Scientist: The target is a putative bacterial pterin-4-alpha-carbinolamine dehydratase: MLLTEDKIKSALLQLNNWKLLDNRIEKKFVFTDFLESIQFINAVATIAETMQHHPEWSNVYNKVTVTLTTHDAGGITQKDITLAEKMDEIENSI

The starting binder is this nanobody: QVQLQESGGGLVQAGSSLRLACAATGSTVSTYNMGWYRQAPGKQRGMVAIIKITGSTEYADSVKGRFTISRDNAKNTVYLQMNSLKPEDTATYYCHARELIVEGPEIIIEEYWGQGTQVTVSS

The predicted pose of the binder on its target:
């Protein structure tokens, strides 16, 4: 179920530094070093697989750029917001 | 699951050095963020030093340049080298281990503490 722009904006206020770009949300995570970025990726991977909802992401050294959208729906759904929340929680726990 | 036992505390004069050791059993120290915290009478427990799974370290401002945390995976032990000790360093020092566990959609933080070792620095 696609979220309305108003619902997306409200959700973004509760997230940490995510931005809306067209029909997706995006965040660049910055860690202390490469191994910390890999630790983040591995923790998120477990959650993403459990949700059956996988991010589009890239990693350059200590930076992980993440883009979330629900391709089957053609935009942002609650799955994207939930995964973003989990990513923020993991970032704060590392 | 991990059990932590501190050693190396004692009574020393200001300016002296001490090395604390935290021996771990039940699990390997390389899988945890390990740290040293301290608590003086009437104060809250505060962070002194952390060594992360990745090997990166953090220190409280009050100990930077004087204290060094290290990890010896072969001995399953974490150390705190304390140089140029001051009376304000007097406290019970606790070893700490923290593990991030992802279980299904859940994120769980598990923490483990040692029983503490006393460091007393006289002027």
């Amino acid at each position: 179920m696609l979220l309305t722009e108003d619902k997306i904006k409200s959700a973004l206020l509760q997230l940490n530094n995510w931005k809306l770009l067209d029909n997706r949300i995006e965040k660049k995570f910055v860690f202390t070093d490469f191994l910390e970025s890999i630790q983040f990726i591995n923790a998120v991977a477990t959650i993403a697989e459990t949700m059956q909802h996988h991010p589009e992401w890239s990693n350059v050294y200590n930076k992980v750029t993440v883009t979330l959208t629900t391709h089957d729906a053609g935009g942002i759904t609650q799955k994207d917001i939930t995964l973003a929340e989990k990513m923020d929680e993991i970032e704060n726990s590392i | 699951q991990v059990q932590l036992q501190e050693s190396g505390g004692g009574l020393v004069q200001a300016g002296s050095s001490l090395r604390l050791a935290c021996a771990a059993t039940g699990s390997t120290v390389s899988t945890y963020n390990m740290g040293w915290y301290r608590q003086a009478p009437g104060k809250q427990r505060g962070m002194v030093a952390i060594i992360k799974i990745t090997g990166s370290t953090e220190y409280a401002d009050s100990v930077k340049g004087r204290f060094t945390i290290s990890r010896d995976n072969a001995k399953n032990t974490v150390y705190l080298q304390m140089n140029s000790l001051k009376p304000e360093d007097t406290a019970t020092y606790y070893c700490h281990a923290r593990e991030l566990i992802v279980e299904g959609p859940e994120i769980i933080i598990e923490e483990y503490w040692g029983q503490g070792t006393q460091v007393t620095v006289s002027s």

How does it sit?

Colleague: The structures and binding effects here are all computed, and would take experiments to confirm. Numbering is sequential along each chain, not by an antibody scheme.

The binder's CDR3 loop lies across target helices. Its Val102 rests on the target's Ala43, Thr46 and Ile47, and its Ile107 on Ile47, Lys86, Glu89 and Ile90. Its Pro105 meets Thr50 and Lys86, and its Arg98 meets Ser93. In CDR2, Lys52 forms a salt bridge with target Glu36, while Thr54 leans on target Leu35 and Glu36.

Scientist: Up, down or flat: how does p.Ser56Gly/p.Leu100Tyr affect binding?

Colleague: Sharply down, by prediction. Binder Ser56 grazes target Thr32, Asp33 and Glu36, and binder Leu100 grazes Ile90, Ser93 and Ile94. Glycine adds flexibility and tyrosine a bulky ring with a polar tip, but the variant has no reliable placement to show which matters.

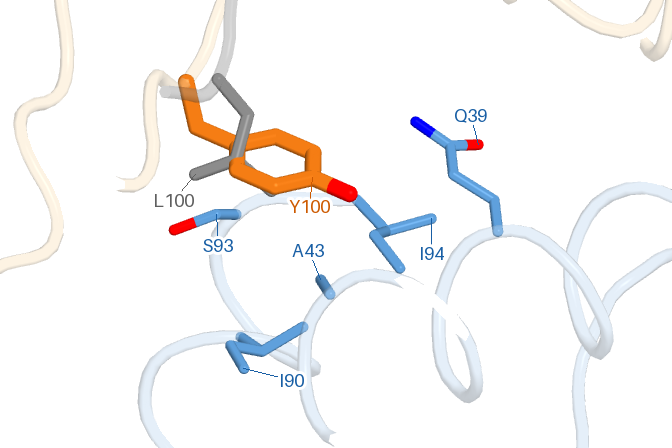
Replacement p.Leu100Tyr near target Ala43, Ile90 and Ile94, with the old side chain gray, the new one orange and target residues blue. In every panel, a dashed line is a polar contact in that particular model; a bond that most other predictions lack is treated as absent in the text.

Scientist: Is p.Arg98Ser/p.Gly104Leu an improvement or a regression?

Colleague: A large predicted regression, with the docking left uncertain. Serine is probably too short to keep Arg98's hydrogen bond to the backbone of target Ser93. Leucine may also crowd target Thr46, Ile47 and Thr50, which Gly104 just skims.

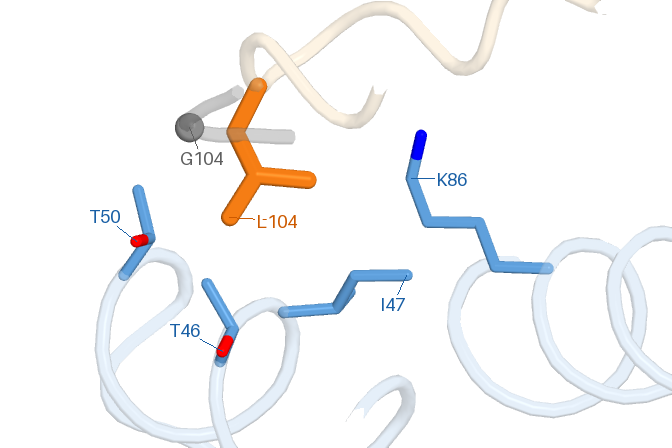
Replacement p.Gly104Leu beside target Thr46, Ile47 and Thr50.

Scientist: Does p.Ile53Tyr/p.Leu100Tyr weaken or strengthen the grip?

Colleague: It greatly weakens the modelled grip. Binder Ile53 only brushes target Gln39, and no dependable arrangement emerges with the two rings. Tyr100 is a suspect, appearing in both this variant and the first, but neither isolates it.

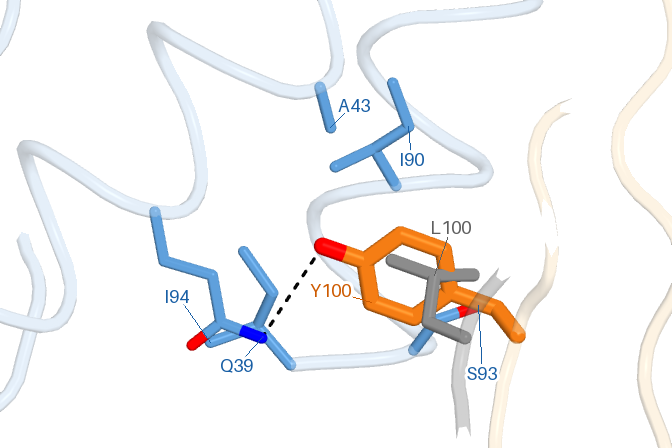
Replacement p.Leu100Tyr among target Gln39, Ala43, Ile90 and Ile94.

Scientist: What would you expect from p.Arg98Tyr/p.Val102Lys?

Colleague: Expect much weaker binding, with no clear pose. The arginine that bonds to target Ser93 is gone, and lysine brings a charge to the largely nonpolar patch around target Ala43 and Ile47. Either could be costly.

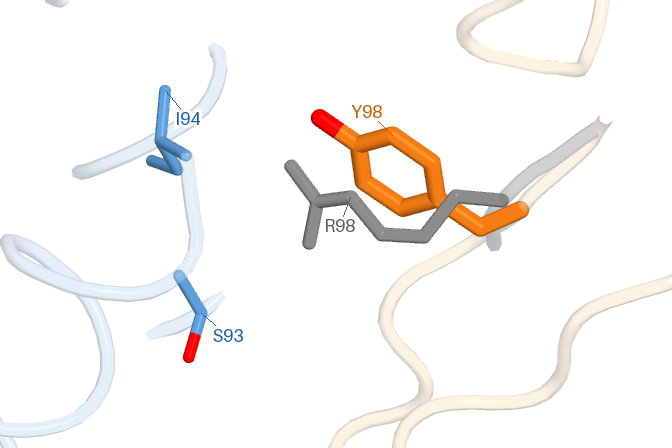
Replacement p.Arg98Tyr, overlaid on the earlier pose, near target Ser93 and Ile94.

Scientist: I'm worried p.Ile107Leu might wreck binding. Should I be?

Colleague: Binding is predicted to worsen, though less than with the previous variants. Ile107 nestles among target Ile47, Lys86, Glu89 and Ile90, whereas the leucine version cannot be placed with confidence. Both are hydrophobic, so where the side chain branches probably matters.

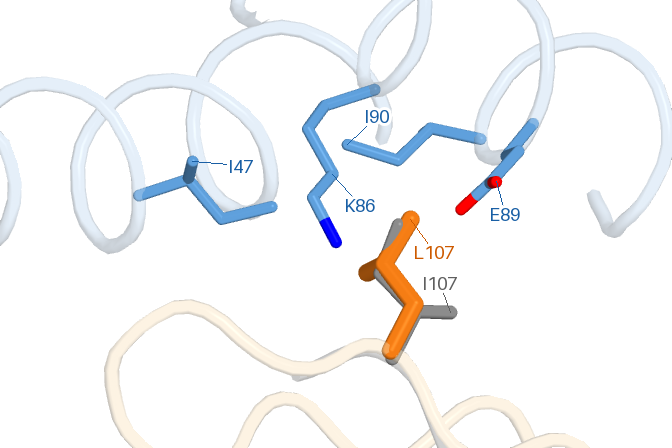
Replacement p.Ile107Leu among target Ile47, Lys86, Glu89 and Ile90.

Scientist: Does p.Tyr32His/p.Leu100Phe send binding up, down or nowhere?

Colleague: Up, by prediction, so this variant displaces the starting design as the incumbent. Where leucine made glancing contact, Phe100 presses against target Ala43, Ile90, Ser93 and Ile94. Binder Glu106 also gains a salt bridge to target Lys86. Binder position 32 has no lasting contact before or after, so a ring filling a hydrophobic patch is the likelier explanation, though the replacements come together.

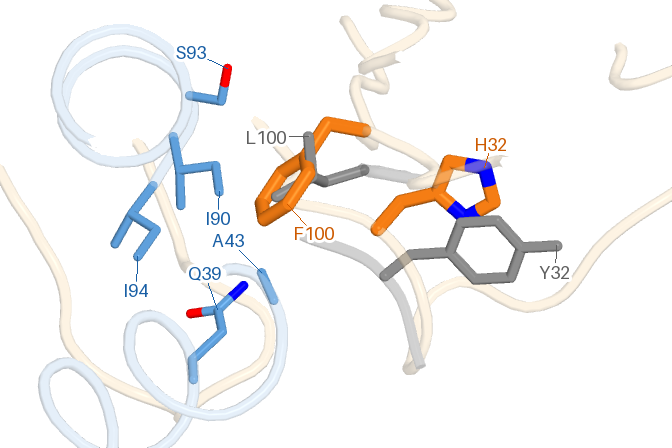
Replacements p.Tyr32His/p.Leu100Phe, with target Ala43, Ile90, Ser93 and Ile94.

Scientist: Is p.Arg98Thr/p.Phe100Trp a step forward or back from that incumbent?

Colleague: A long step back in computed binding, with no settled pose. Threonine probably cannot reach the backbone of target Ser93, and tryptophan may be too large for the space by target Ile90 and Ile94.

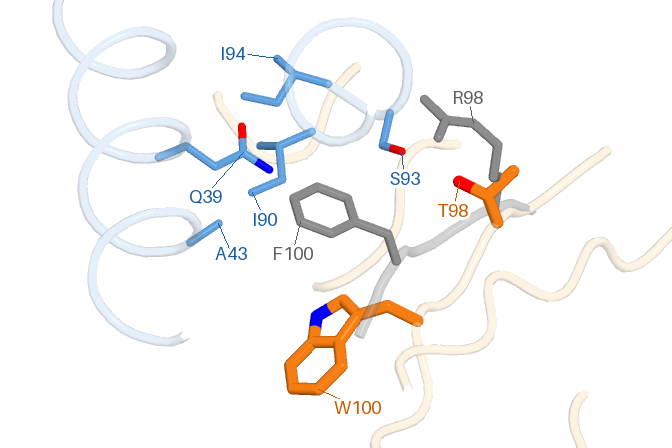
Replacements p.Arg98Thr/p.Phe100Trp, overlaid on the earlier pose, near target Ile90, Ser93 and Ile94.

Scientist: Would p.Asn33Ser/p.Lys52Tyr/p.Ser56Arg loosen or tighten the hold?

Colleague: It is predicted to loosen it severely. In the incumbent, binder Asn33 brushes target Ser93 and Ile94, while binder Lys52 salt-bridges target Glu36 and Ser56 hydrogen-bonds to it. Losing that charge pair is a plausible cause, but three replacements and an unresolved pose leave the blame open.

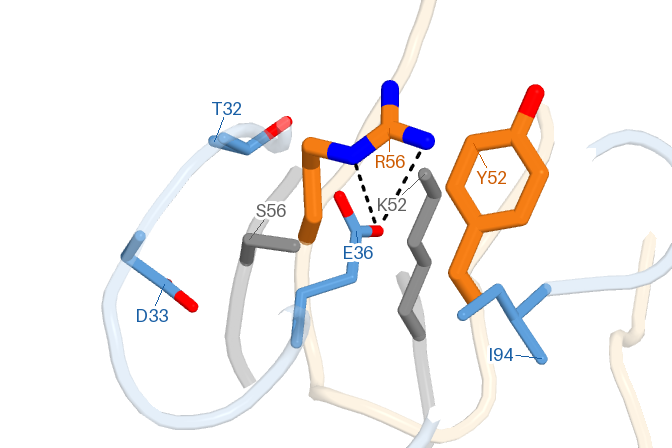
Replacements p.Lys52Tyr/p.Ser56Arg near target Thr32, Asp33 and Glu36.

Scientist: What should I expect of p.Phe100Tyr/p.Val102Ala/p.Pro105Asp?

Colleague: Expect far weaker binding, without a trustworthy placement. Tyrosine brings a hydroxyl toward target Ile90 and Ile94, alanine offers target Ala43 and Ile47 less surface, and aspartate puts a charge where proline rested on target Thr50. Each could erode nonpolar packing.

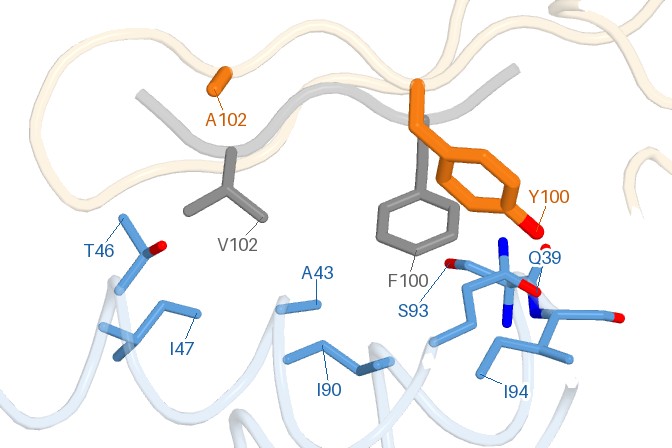
Replacements p.Phe100Tyr/p.Val102Ala, overlaid on the earlier pose, near target Ala43, Ile47 and Ile90.

Scientist: Should p.Lys52Thr/p.Phe100Asn worry me?

Colleague: Yes, predicted binding falls steeply and the pose becomes doubtful. Threonine cannot form the salt bridge to target Glu36, and small, polar asparagine seems a poor substitute for a ring against target Ala43, Ile90 and Ile94.

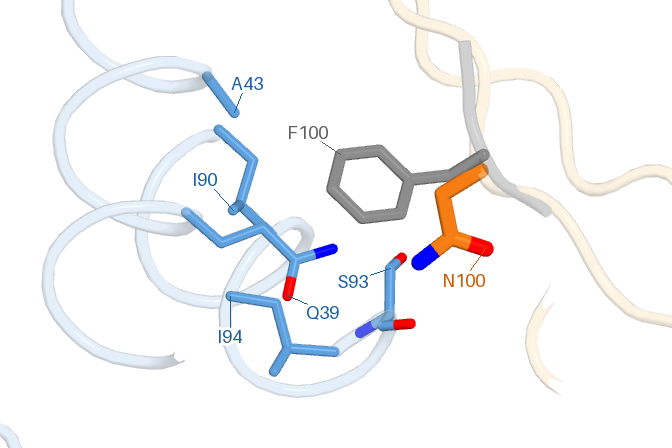
Replacement p.Phe100Asn, overlaid on the earlier pose, near target Ala43, Ile90 and Ile94.

Scientist: Up, down or flat for p.Ile53Arg/p.Ile107Thr?

Colleague: Far down, as computed, with no convincing docking. The incumbent's Ile53 lies against target Gln39, where a long, charged arginine may fit badly. Threonine keeps Ile107's branching but offers target Ile47 and Ile90 a smaller, more polar surface.

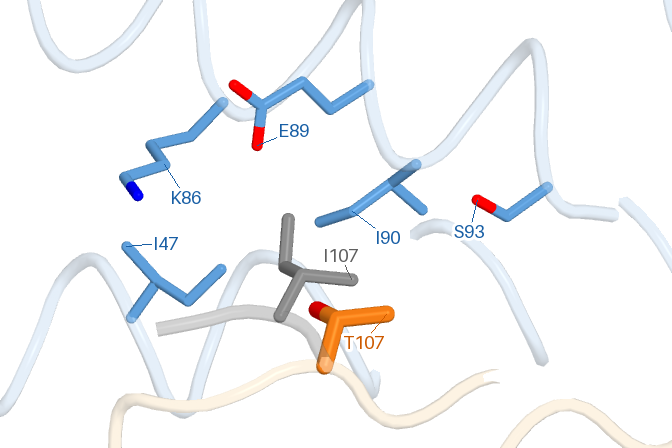
Replacement p.Ile107Thr among target Ile47, Lys86, Glu89 and Ile90.

Scientist: Does p.Phe100Gln/p.Ile109His improve on the incumbent or fall behind?

Colleague: It falls far behind in predicted binding, and its position is unclear. Glutamine puts a polar amide where the ring covered target Ile90 and Ile94. Binder Ile109 only skims target Ser93, but histidine there could contribute too.

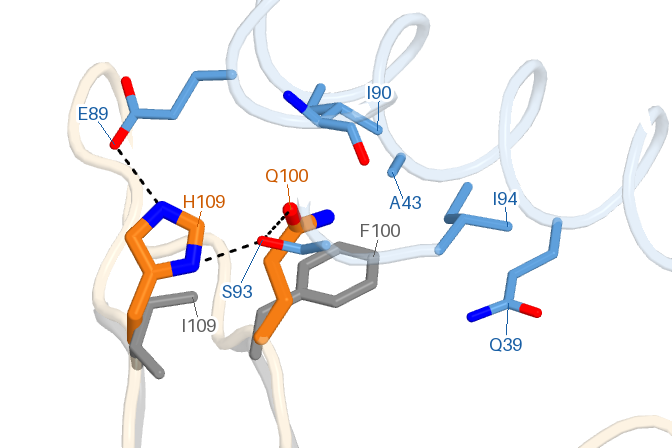
Replacements p.Phe100Gln/p.Ile109His near target Ile90, Ser93 and Ile94.

Scientist: Does p.Pro105Met weaken or strengthen the grip?

Colleague: It strengthens the predicted grip and is carried forward. Methionine keeps proline's contact with target Thr50 and its backbone hydrogen bond to Lys86, and adds packing against target Ile47, Met51 and Lys86. The long, flexible side chain seems to cover nonpolar surface that proline cannot reach. That apparently outweighs losing binder Glu106's salt bridge to Lys86 and binder Ile107's contact with Ile47.

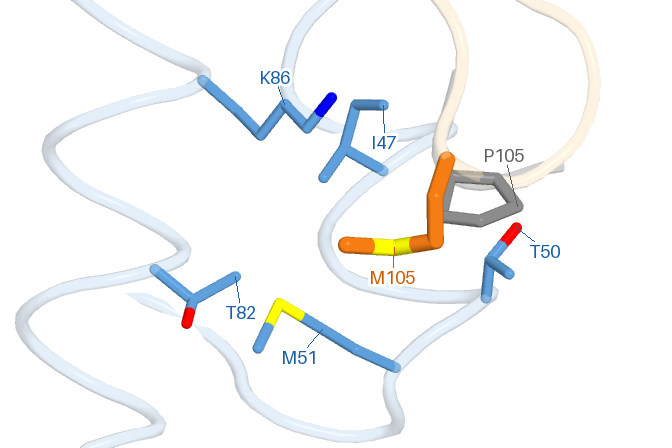
Replacement p.Pro105Met among target Ile47, Thr50, Met51 and Lys86.

Scientist: What would you expect with p.Glu99Leu/p.Glu110Arg?

Colleague: Expect stronger binding, and both replacements join the incumbent. Neither position touches the target steadily before or after, and binder Ser56 loses its hydrogen bond to target Glu36, so the contacts do not explain the gain.

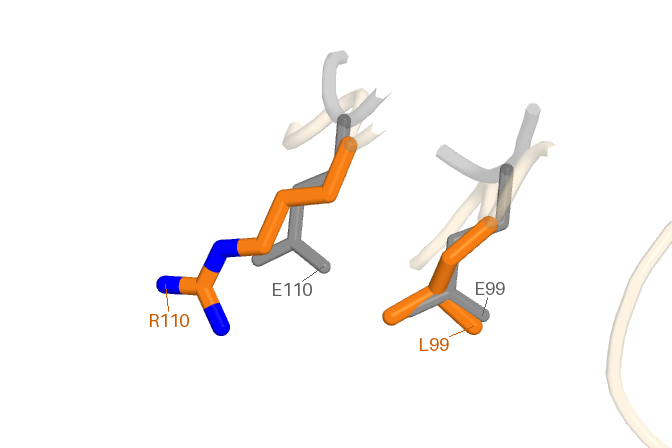
Replacements p.Glu99Leu/p.Glu110Arg, with no target residue near enough to draw.

Scientist: Should I be worried about p.Thr31Asp/p.Ser56Arg/p.Thr57Ile?

Colleague: No, binding is predicted to improve, and all three are kept. Ser56 merely grazed target Asp33, whereas Arg56 forms a salt bridge with it and lies against target Thr32. Binder Ile109 also settles onto target Ser93. Binder positions 31 and 57 make no stable contact either way, so arginine's reach and charge are the likeliest cause, though not isolated. The same arginine fared badly alongside p.Asn33Ser/p.Lys52Tyr, so a poor combination need not condemn each member.

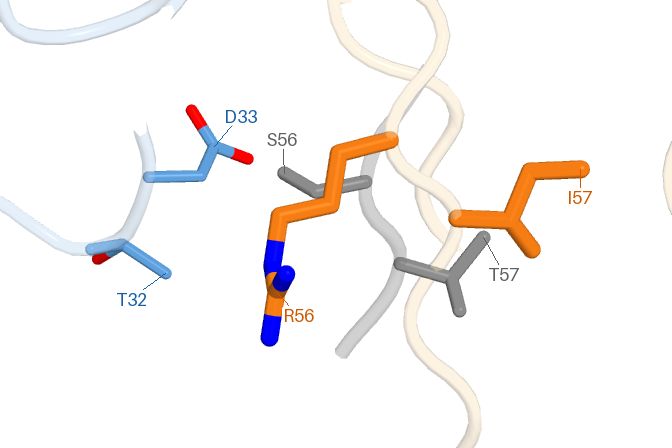
Replacements p.Ser56Arg/p.Thr57Ile, with target Thr32 and Asp33.

Scientist: Is binding up, down or flat with p.Arg56Lys/p.Val102His?

Colleague: Steeply down in the prediction, with no secure pose. Lysine keeps the charge but may not match arginine's fit to target Thr32 and Asp33. Histidine is larger and more polar than valine, and may sit poorly on target Ala43, Thr46 and Ile47.

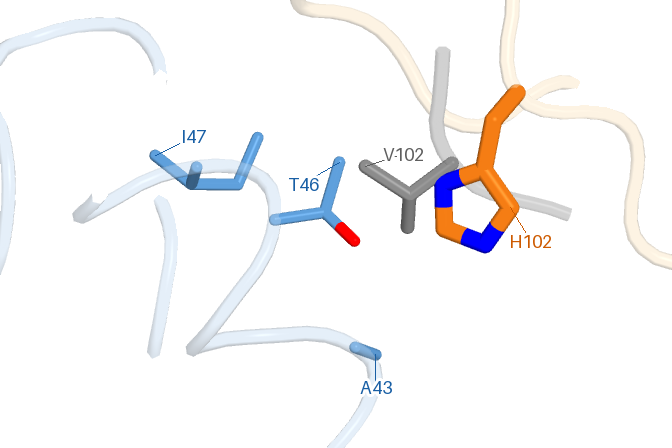
Replacement p.Val102His, overlaid on the earlier pose, near target Ala43, Thr46 and Ile47.

Scientist: Is p.Ile109Leu an improvement or a regression?

Colleague: A predicted regression, so the incumbent stays. Ile109 rests on target Ser93, while leucine holds no steady contact. Side-chain shape again appears to matter.

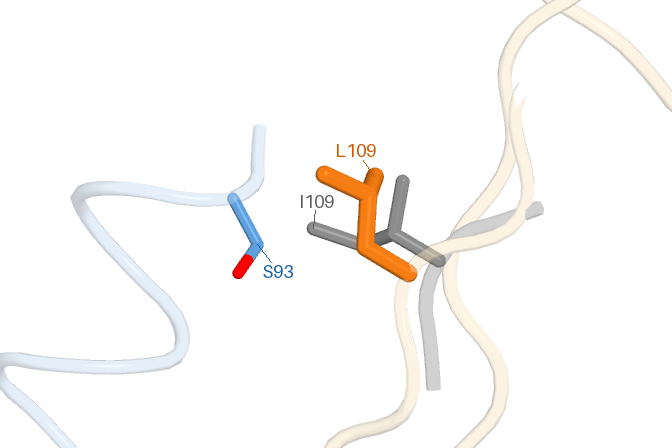
Replacement p.Ile109Leu beside target Ser93.

Scientist: Which design comes out best overall?

Colleague: The one carrying p.Thr31Asp/p.Tyr32His/p.Ser56Arg/p.Thr57Ile/p.Glu99Leu/p.Leu100Phe/p.Pro105Met/p.Glu110Arg. It is predicted to bind far better than the start, with a confidently modelled interface.

Its sequence is: QVQLQESGGGLVQAGSSLRLACAATGSTVSDHNMGWYRQAPGKQRGMVAIIKITGRIEYADSVKGRFTISRDNAKNTVYLQMNSLKPEDTATYYCHARLFIVEGMEIIIREYWGQGTQVTVSS

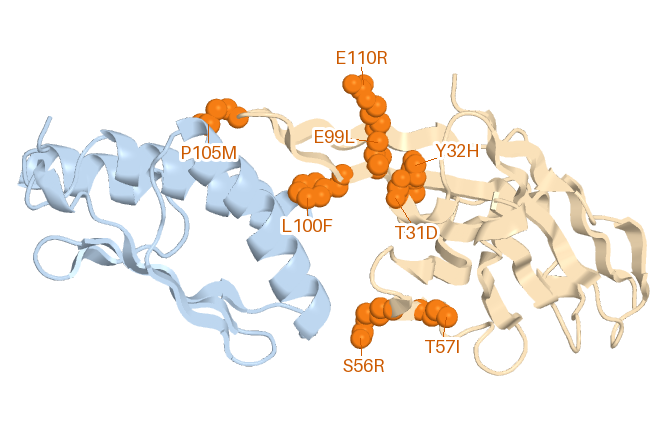
The whole final complex, with the target pale blue, the binder pale orange and side chains that differ from the start as orange spheres.

Scientist: So what does this target want from a binder?

Colleague: The predictions favor a well-fitted hydrophobic CDR3 against the target's helices. That means a nonpolar ring at binder position 100 for target Ala43, Ile90 and Ile94, a compact valine at 102 for Ala43, Thr46 and Ile47, and a long methionine at 105 for Ile47, Thr50, Met51 and Lys86. Isoleucine is preferred over leucine at binder positions 107 and 109.

Polar contacts surround that core. Binder Lys52 and Arg56 offer positive charges to target Glu36 and Asp33, binder Arg98 bonds to the backbone of target Ser93, and the binder backbone at Gly104 and Met105 bonds to target Thr50 and Lys86.

The predictions disfavor variants that give up Lys52 or Arg98, put polar groups at binder positions 100, 102 or 107, or add bulk beyond Phe100 or Gly104. Those warnings come from combined replacements, so each one's share is inferred.